# Designing a nanobody against a bacterial tail protein

The surface this nanobody covers on its target, a bacterial tail protein, combines short stretches of strand, neighboring loops and a small piece of helix. It offers exposed backbone, small nonpolar patches and a few charges.

Target sequence: MKLTLGVRTSSGTAAAAAWEIRTGATPGRVKLLELGFFLAAATASTYGLGRPAAIGDTPTTPVDLLQEDPNNVLATAIVQSALAWGTGPTVPTAYLRRISLPATVGTGVIWTWPEGLVIPVSSSIVLWNIGTNSVVDAYAVVEI

Starting nanobody: EVQLVESGGGLVQAGGSLRLSCVASGISVRDATLAWYRQPPGNERDWVATIKGDTLKYADSVKGRFTVSRDNAKNTLYLQMNSLEPEDTATYYCWDYRYLIWGQGTLVTVSS

Predicted complex (target, then binder):
Amino acid sequence: MKLTLGVRTSSGTAAAAAWEIRTGATPGRVKLLELGFFLAAATASTYGLGRPAAIGDTPTTPVDLLQEDPNNVLATAIVQSALAWGTGPTVPTAYLRRISLPATVGTGVIWTWPEGLVIPVSSSIVLWNIGTNSVVDAYAVVEI
Amino acid sequence: EVQLVESGGGLVQAGGSLRLSCVASGISVRDATLAWYRQPPGNERDWVATIKGDTLKYADSVKGRFTVSRDNAKNTLYLQMNSLEPEDTATYYCWDYRYLIWGQGTLVTVSS
């Protein structure tokens, strides 16, 4: 079954998390299939996707990802979005993907993984600010 | 199966007190990182307080008025709410950091 959520990030500084997609400890295979994000303000921005060295602590407003099929009932695997934390995720030493976007509203990218990018249990995948960044409208599609 | 069940909500007048309970099953309250969140009517769910080991943290809006505690024998997390204000009106949820599990919530209404 597929889960999805759209968010608007805040502006951010280098090495700060823009968006965290979190998994719980319940056993299951969670895969990121698609991530899209587009500038909502005209500031040149550089983003990376990476697994944090430590997941965020005390998210201020965690939100469950939504069923793409409203007839599905969530099993035991839960996926949550976080945009702010008491202590944010810790930046990794390397990114899985990165991109530099010019200062133009609506510039962005859609990244896909045909076989899915696995997010392990009790973990996350994070869209990172590599530079001093604007805000994006973003969405993700996750398979559980 | 991990479950969290909140109780103890109700109607209370401003300045009053209320204690919420969150009974856990499938996890031990002693070892868990647990939190209270609240969702005011028509608004998003907001963080209230977290207990992790011996460390307690509170949102600024409740600091000094709310206290988190646990009873390991009853496997229960508590939220003691004092000096309640109408702005504290919300559905209160217990949340587990590790499993990302929410309870069903308990409604607190604070009247003037």

All structures and outcomes here are computed by a predictive model, and none is measured in a laboratory. Numbering runs sequentially along each chain and follows no antibody scheme.

At the start, the binder's framework residues Tyr37, Arg45, Trp47 and Trp102 lie along the target from Thr58 to Pro62. Its third complementarity-determining region (CDR3) meets target Arg22 to Ala25, Ile55, Gly56, Pro59 and Gln80. Each trial mutates the parent, meaning the best design so far, and is compared with it.

## Trial 1: Arg98→Ile/Leu100→Tyr

Arg98→Ile/Leu100→Tyr, both in CDR3, ranks lower than the parent. In the parent, binder Arg98 rests against target Ala25 and their backbones share a hydrogen bond, while Leu100 nestles among target Arg22, Thr23, Gly24 and Gln80. The model cannot place the variant reliably. Tyrosine may be too bulky for the leucine site, but either mutation could be responsible.

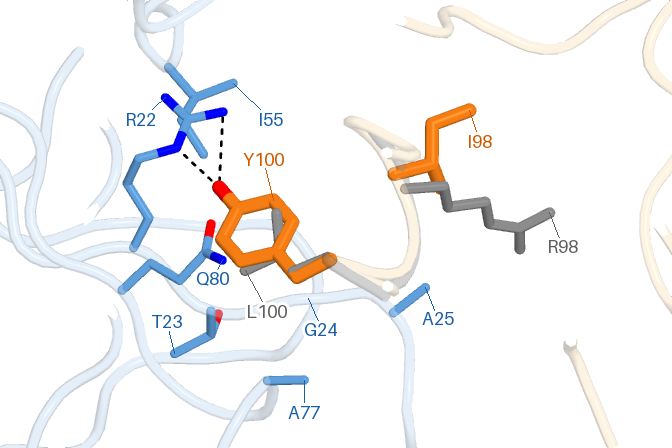
Arg98→Ile/Leu100→Tyr, with old side chains in gray, new ones in orange and target residues, including Arg22, Ala25 and Gln80, in blue. Only one of the repeated predictions is pictured each time, with dashes for its possible hydrogen bonds; only those that persist from model to model count as bonds in the text.

## Trial 2: Tyr97→Lys/Tyr99→Phe

Tyr97→Lys/Tyr99→Phe is predicted to strengthen binding greatly, and this CDR3 variant becomes the parent. Lys97 keeps tyrosine's contact with target Ile55 but loses its hydrogen bond to the Gly56 backbone. Phe99 lies against target Ala25, as Tyr99 does. Elsewhere, binder Trp95 takes over from Trp47 against target Thr58, and Leu100 reaches target Val79. A subtle reseating of CDR3 may help, since the contacts at the mutated positions do not explain the gain.

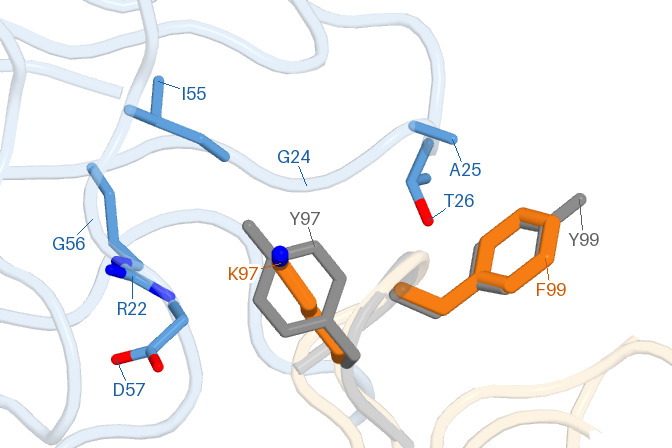
Tyr97→Lys/Tyr99→Phe beside target Ala25, Ile55, Gly56 and Asp57.

## Trial 3: Arg98→Ser/Leu100→Lys

With Arg98→Ser/Leu100→Lys, the nanobody is far less likely to bind, by the model. No dependable pose emerges. The parent's Leu100 is surrounded by target Arg22 to Gly24, Val79 and Gln80, so lysine would plausibly bring a partly buried positive charge close to an arginine. Serine also offers less surface to target Ala25.

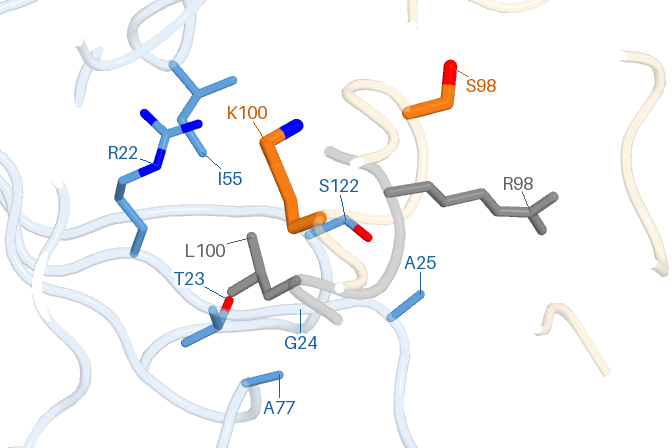
Arg98→Ser/Leu100→Lys near target Arg22, Gly24 and Ala25.

## Trial 4: Thr50→Ser/Arg98→Glu

Thr50→Ser/Arg98→Glu is predicted to stabilize the complex, and both mutations are carried forward. In CDR2, residue 50 only grazes target Thr58, whether it is threonine or serine. Glu98 preserves arginine's packing and backbone hydrogen bond with target Ala25. Reversing the charge may suit a loop that lies near target Arg22, but these unchanged contacts neither explain the gain nor show which mutation supplies it.

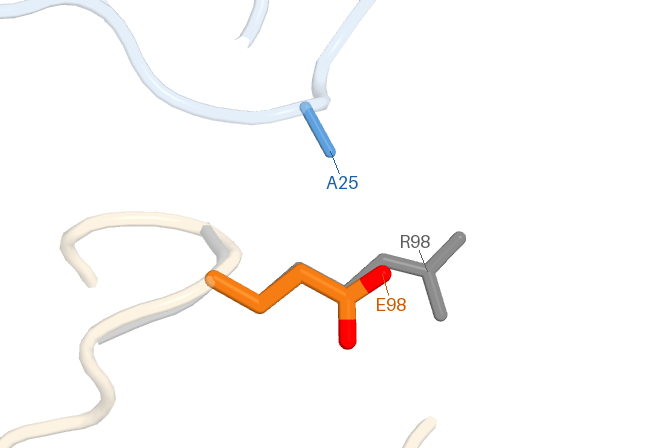
Arg98→Glu next to target Ala25.

## Trial 5: Thr33→Asn/Leu100→Lys

Thr33→Asn/Leu100→Lys ranks far lower. The parent's Thr33, in CDR1, merely brushes target Asp57 and Thr58, whereas Leu100 is closely packed between the target's Arg22 and Gln80 segments. The variant's placement is uncertain. A second large loss with Lys100, now with a different partner, suggests that this site disfavors a charged side chain.

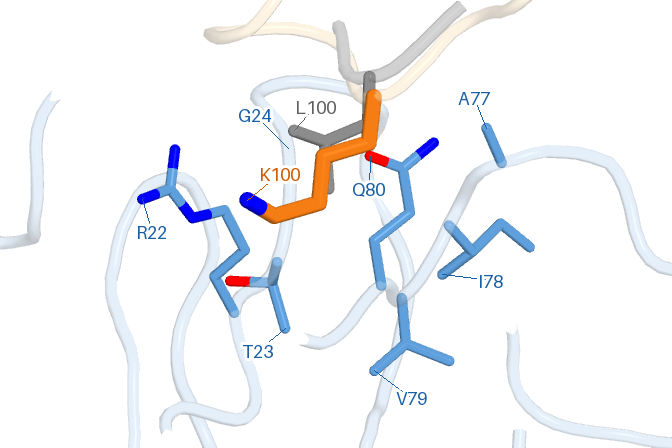
Leu100→Lys, with the variant laid onto the parent's pose, among target Arg22, Val79 and Gln80.

## Trial 6: Ala35→Gln/Phe99→Trp

Ala35→Gln/Phe99→Trp is predicted to weaken binding sharply. In the parent, Ala35 of CDR1 hardly reaches target Thr58, and Phe99 leans on target Ala25. Both replacements are larger, so crowding at the interface or within the nanobody is a reasonable guess, though there is no trustworthy pose to check it against.

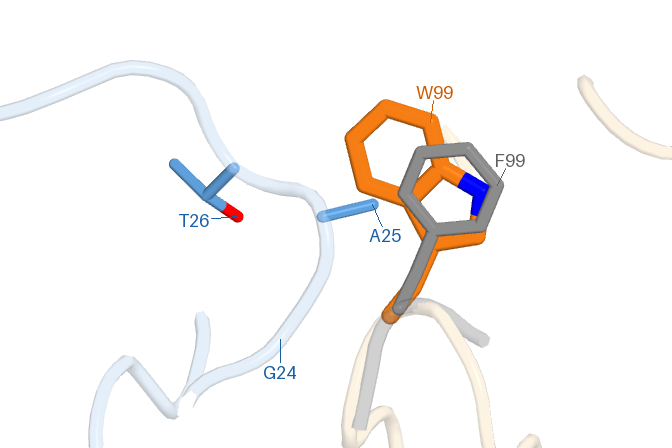
Phe99→Trp beside target Gly24, Ala25 and Thr26.

## Trial 7: Trp95→Tyr/Phe99→Pro

Trp95→Tyr/Phe99→Pro is predicted to destabilize the complex severely. The parent's Trp95, in CDR3, covers target Thr58 and Pro59 and hydrogen-bonds to Gln80. The model finds no convincing arrangement for the variant. Tyrosine may be unable to span those two target segments, while proline removes an aromatic ring and could distort the binder's loop.

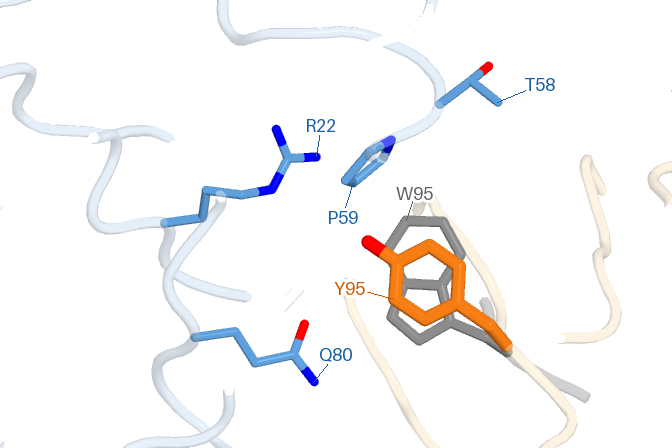
Trp95→Tyr with target Arg22, Thr58, Pro59 and Gln80.

## Trial 8: Lys97→Tyr/Phe99→Tyr

Lys97→Tyr/Phe99→Tyr ranks higher and becomes the parent. In the outgoing parent, Lys97 touches target Ile55 and forms a salt bridge with Asp57. Tyr97 instead lies against target Arg22, Asp57 and Thr58, hydrogen-bonds to the Gly56 backbone, and bonds to Arg22 through its own backbone. Binder Lys57, in CDR2, now pairs with target Asp57, while residue 99 stays on target Ala25.

The ring's broader contact plausibly helps. Yet this trial exactly reverses trial 2, and both directions rank higher. The value of these tyrosines therefore appears to depend on their background, which now includes Ser50 and Glu98.

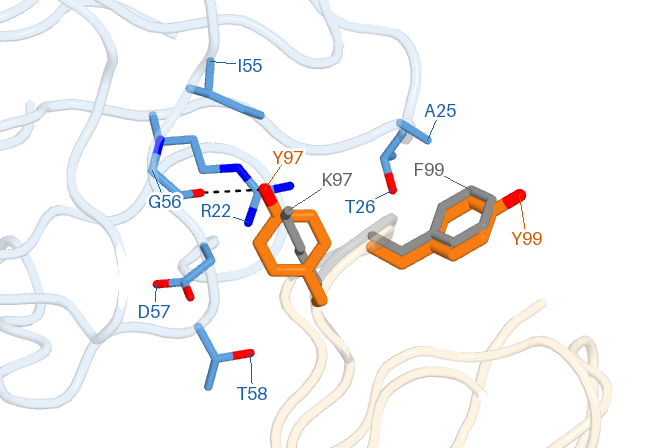
Lys97→Tyr/Phe99→Tyr near target Arg22, Ala25, Gly56, Asp57 and Thr58.

## Trial 9: Trp95→Glu/Glu98→Leu

Trp95→Glu/Glu98→Leu makes binding much less likely, by the model, which cannot settle on a pose. Glutamate puts a small charged group in place of the broad ring over target Thr58 and Pro59, probably sacrificing packing. Leucine also removes the binder's negative charge beside target Ala25, so the cause may be shared.

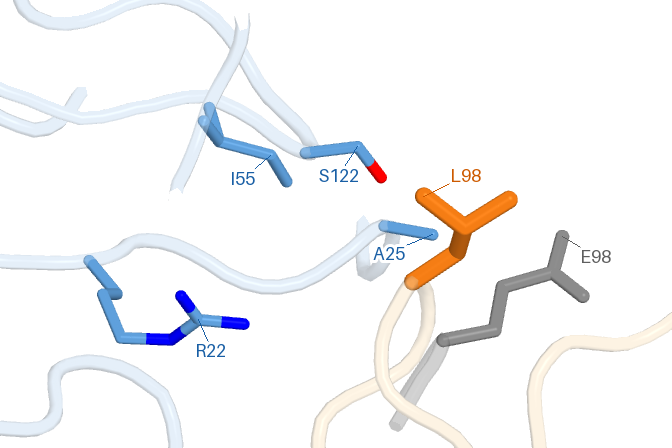
Glu98→Leu with target Arg22, Ala25 and Ile55.

## Trial 10: Tyr97→Ser/Tyr99→Ile

Tyr97→Ser/Tyr99→Ile ranks far below the parent. The new contacts cannot be read with confidence. Serine is presumably too short to reach from target Arg22 across to Gly56 and Thr58 as Tyr97 does, and branched isoleucine may sit less well on target Ala25 than a flat ring.

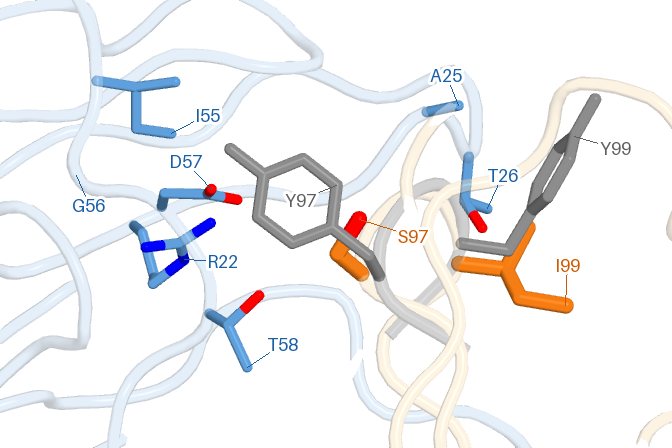
Tyr97→Ser/Tyr99→Ile beside target Arg22, Ala25, Gly56 and Thr58.

## Trial 11: Tyr97→Arg/Tyr99→Arg

For Tyr97→Arg/Tyr99→Arg, the prediction is much weaker binding. Arg97 retains the hydrogen bond to the target's Gly56 backbone, but loses tyrosine's packing and brings a positive charge close to target Arg22. Arg99 leaves target Ala25 and only skims Thr26 and Ala77. Repulsion and lost packing probably outweigh the surviving bond.

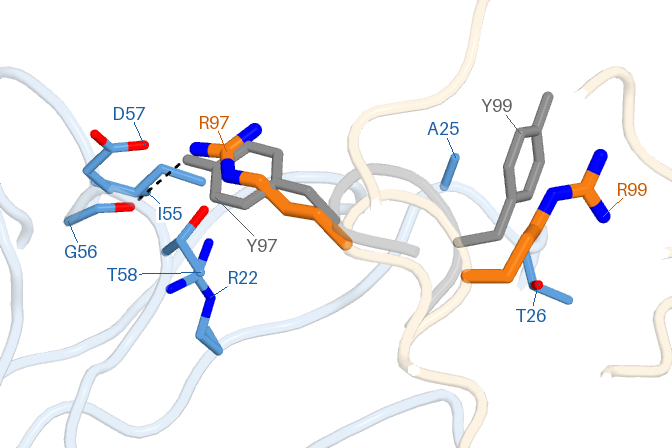
Tyr97→Arg/Tyr99→Arg near target Arg22, Ala25, Thr26 and Gly56.

## Trial 12: Tyr97→Glu/Glu98→Lys

Tyr97→Glu/Glu98→Lys ranks lower. Glu97 trades tyrosine's packing and hydrogen bonds for a salt bridge with target Arg22. Lys98 keeps the backbone bond and packing with target Ala25, and binder Trp102 gains a hydrogen bond to target Asp64. The new polar contacts apparently fail to make up for the ring, although the charge reversal at 98 may also cost something.

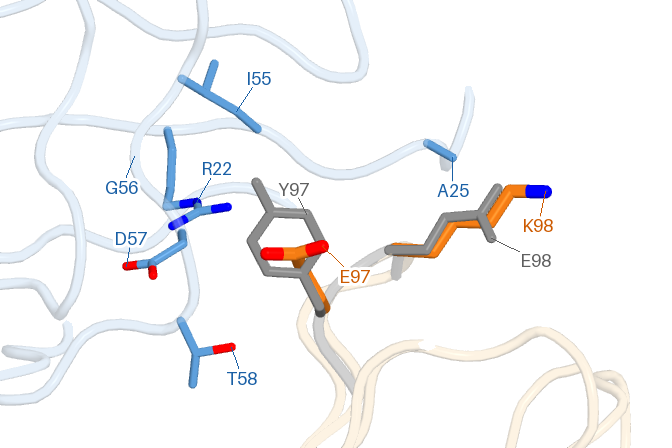
Tyr97→Glu/Glu98→Lys with target Arg22, Ala25 and Asp57.

## Trial 13: Glu98→Leu/Leu100→Asn

Glu98→Leu/Leu100→Asn is predicted to destabilize the complex greatly. The parent's Leu100 fits among target Arg22 to Gly24, Ala77, Val79 and Gln80. Asparagine is similar in size but polar, suggesting that this site needs nonpolar character. However, the variant has no reliable pose, and Leu98 also features in the loss in trial 9.

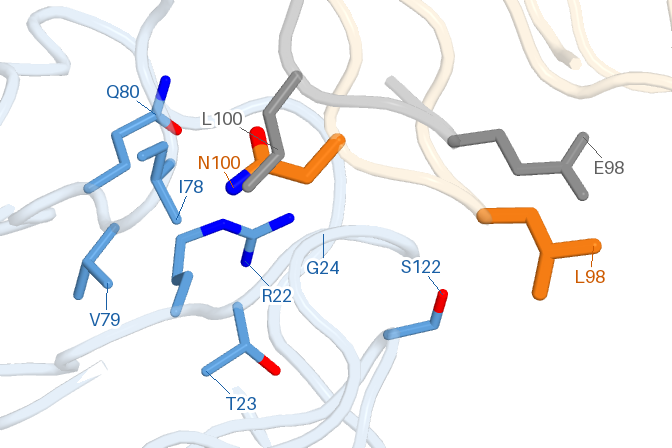
Glu98→Leu/Leu100→Asn among target Arg22, Gly24, Val79 and Gln80.

## Trial 14: Tyr97→Glu/Glu98→Ser

With Tyr97→Glu/Glu98→Ser, the design ranks far lower. The salt bridge from Glu97 to target Arg22 appears again, as does the bond from binder Trp102 to target Asp64. This time Glu97 also lies near the like charge of target Asp57, and Ser98 keeps the backbone bond to target Ala25 without packing against it. Either difference could explain the larger loss than in trial 12.

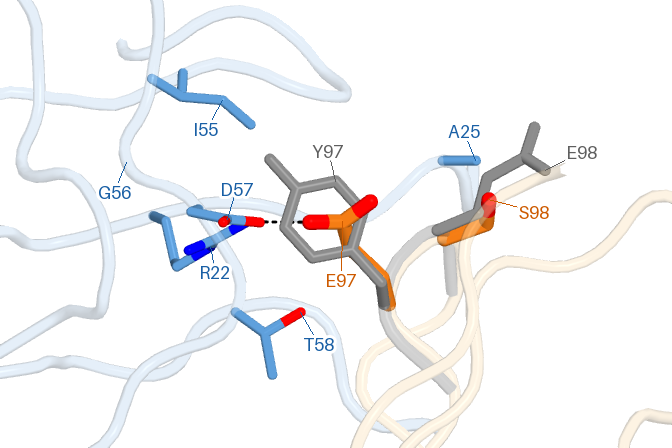
Tyr97→Glu/Glu98→Ser beside target Arg22, Ala25 and Asp57.

## Trial 15: Tyr97→Phe/Leu100→Glu

Tyr97→Phe/Leu100→Glu leaves the nanobody far less likely to bind, by the model. Its position on the target is unresolved. Phenylalanine lacks the hydroxyl needed to bond to the target's Gly56 backbone, and glutamate would carry charge into the leucine site by target Val79. The latter seems the harsher change, but Phe97 is never tested alone.

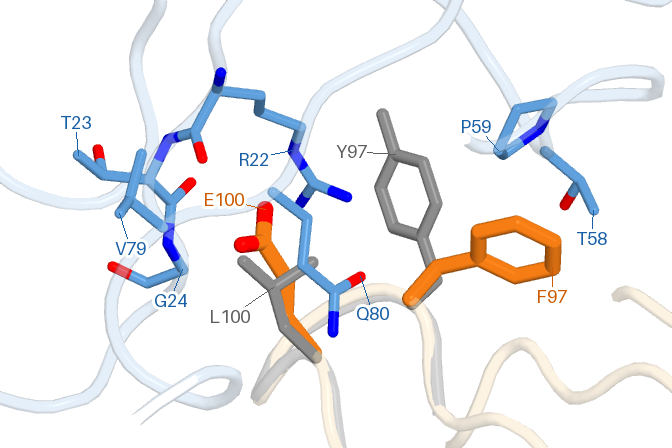
Tyr97→Phe/Leu100→Glu, with the variant laid onto the parent's pose, near target Arg22, Thr58, Val79 and Gln80.

## Trial 16: Thr33→Ser/Trp95→Asn

Thr33→Ser/Trp95→Asn is predicted to weaken binding greatly. Neither new residue keeps a consistent hold on the target. Position 33 gives up only a glancing touch on target Thr58, whereas position 95 loses Thr58, Pro59 and Gln80, making it the likelier cause.

Neighboring contacts shift too. Binder Trp47 replaces Ser50 against target Thr58, binder Lys52 replaces Lys57 opposite target Asp57, and Tyr97 exchanges packing against target Arg22 for Pro59. The tryptophan may thus help seat the surrounding interface.

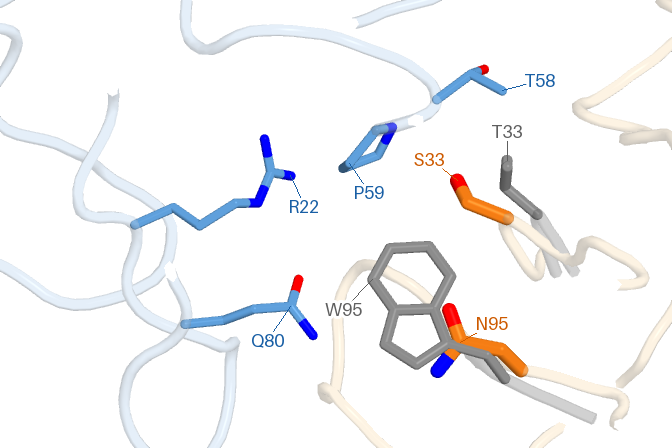
Thr33→Ser/Trp95→Asn with target Arg22, Thr58, Pro59 and Gln80.

## The resulting design: Thr50→Ser/Arg98→Glu

The best design overall comes from trial 8: EVQLVESGGGLVQAGGSLRLSCVASGISVRDATLAWYRQPPGNERDWVASIKGDTLKYADSVKGRFTVSRDNAKNTLYLQMNSLEPEDTATYYCWDYEYLIWGQGTLVTVSS

It ranks far above the start, and its interface is predicted with confidence. Because both tyrosines are restored, it differs from the start only by Thr50→Ser/Arg98→Glu.

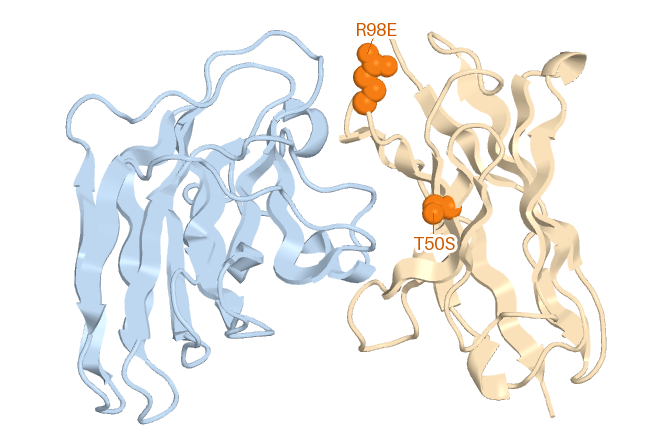
The whole final complex, with the target in pale blue, the binder in pale orange and the side chains from Thr50→Ser/Arg98→Glu as orange spheres.

## What this target wants from a binder

The predictions favor an interface carried by binder positions 95, 97 and 100, although paired mutations make each individual preference an inference. At 95 they favor tryptophan, broad enough to cover target Thr58 and Pro59 while bonding to Gln80. At 100 they favor leucine, a medium-sized nonpolar side chain between the target's Arg22 and Val79 segments. At 97, tyrosine packs between the opposite charges of target Arg22 and Asp57 and bonds to Gly56. That preference depends on context, since Lys97 with Phe99 ranks far higher in the starting background.

Against target Ala25, the predictions favor tyrosine or phenylalanine at 99 and glutamate at 98, the latter together with serine at 50. Supporting contacts come from binder Tyr37 and Trp47 along target Pro59 to Pro62, and from salt bridges joining binder Arg45 to target Asp64 and binder Lys57 to target Asp57.

The modelled results argue against shrinking Trp95, placing polar, charged or bulkier residues at 100, and trading Tyr97 for serine, arginine or glutamate, even when the trade creates a salt bridge.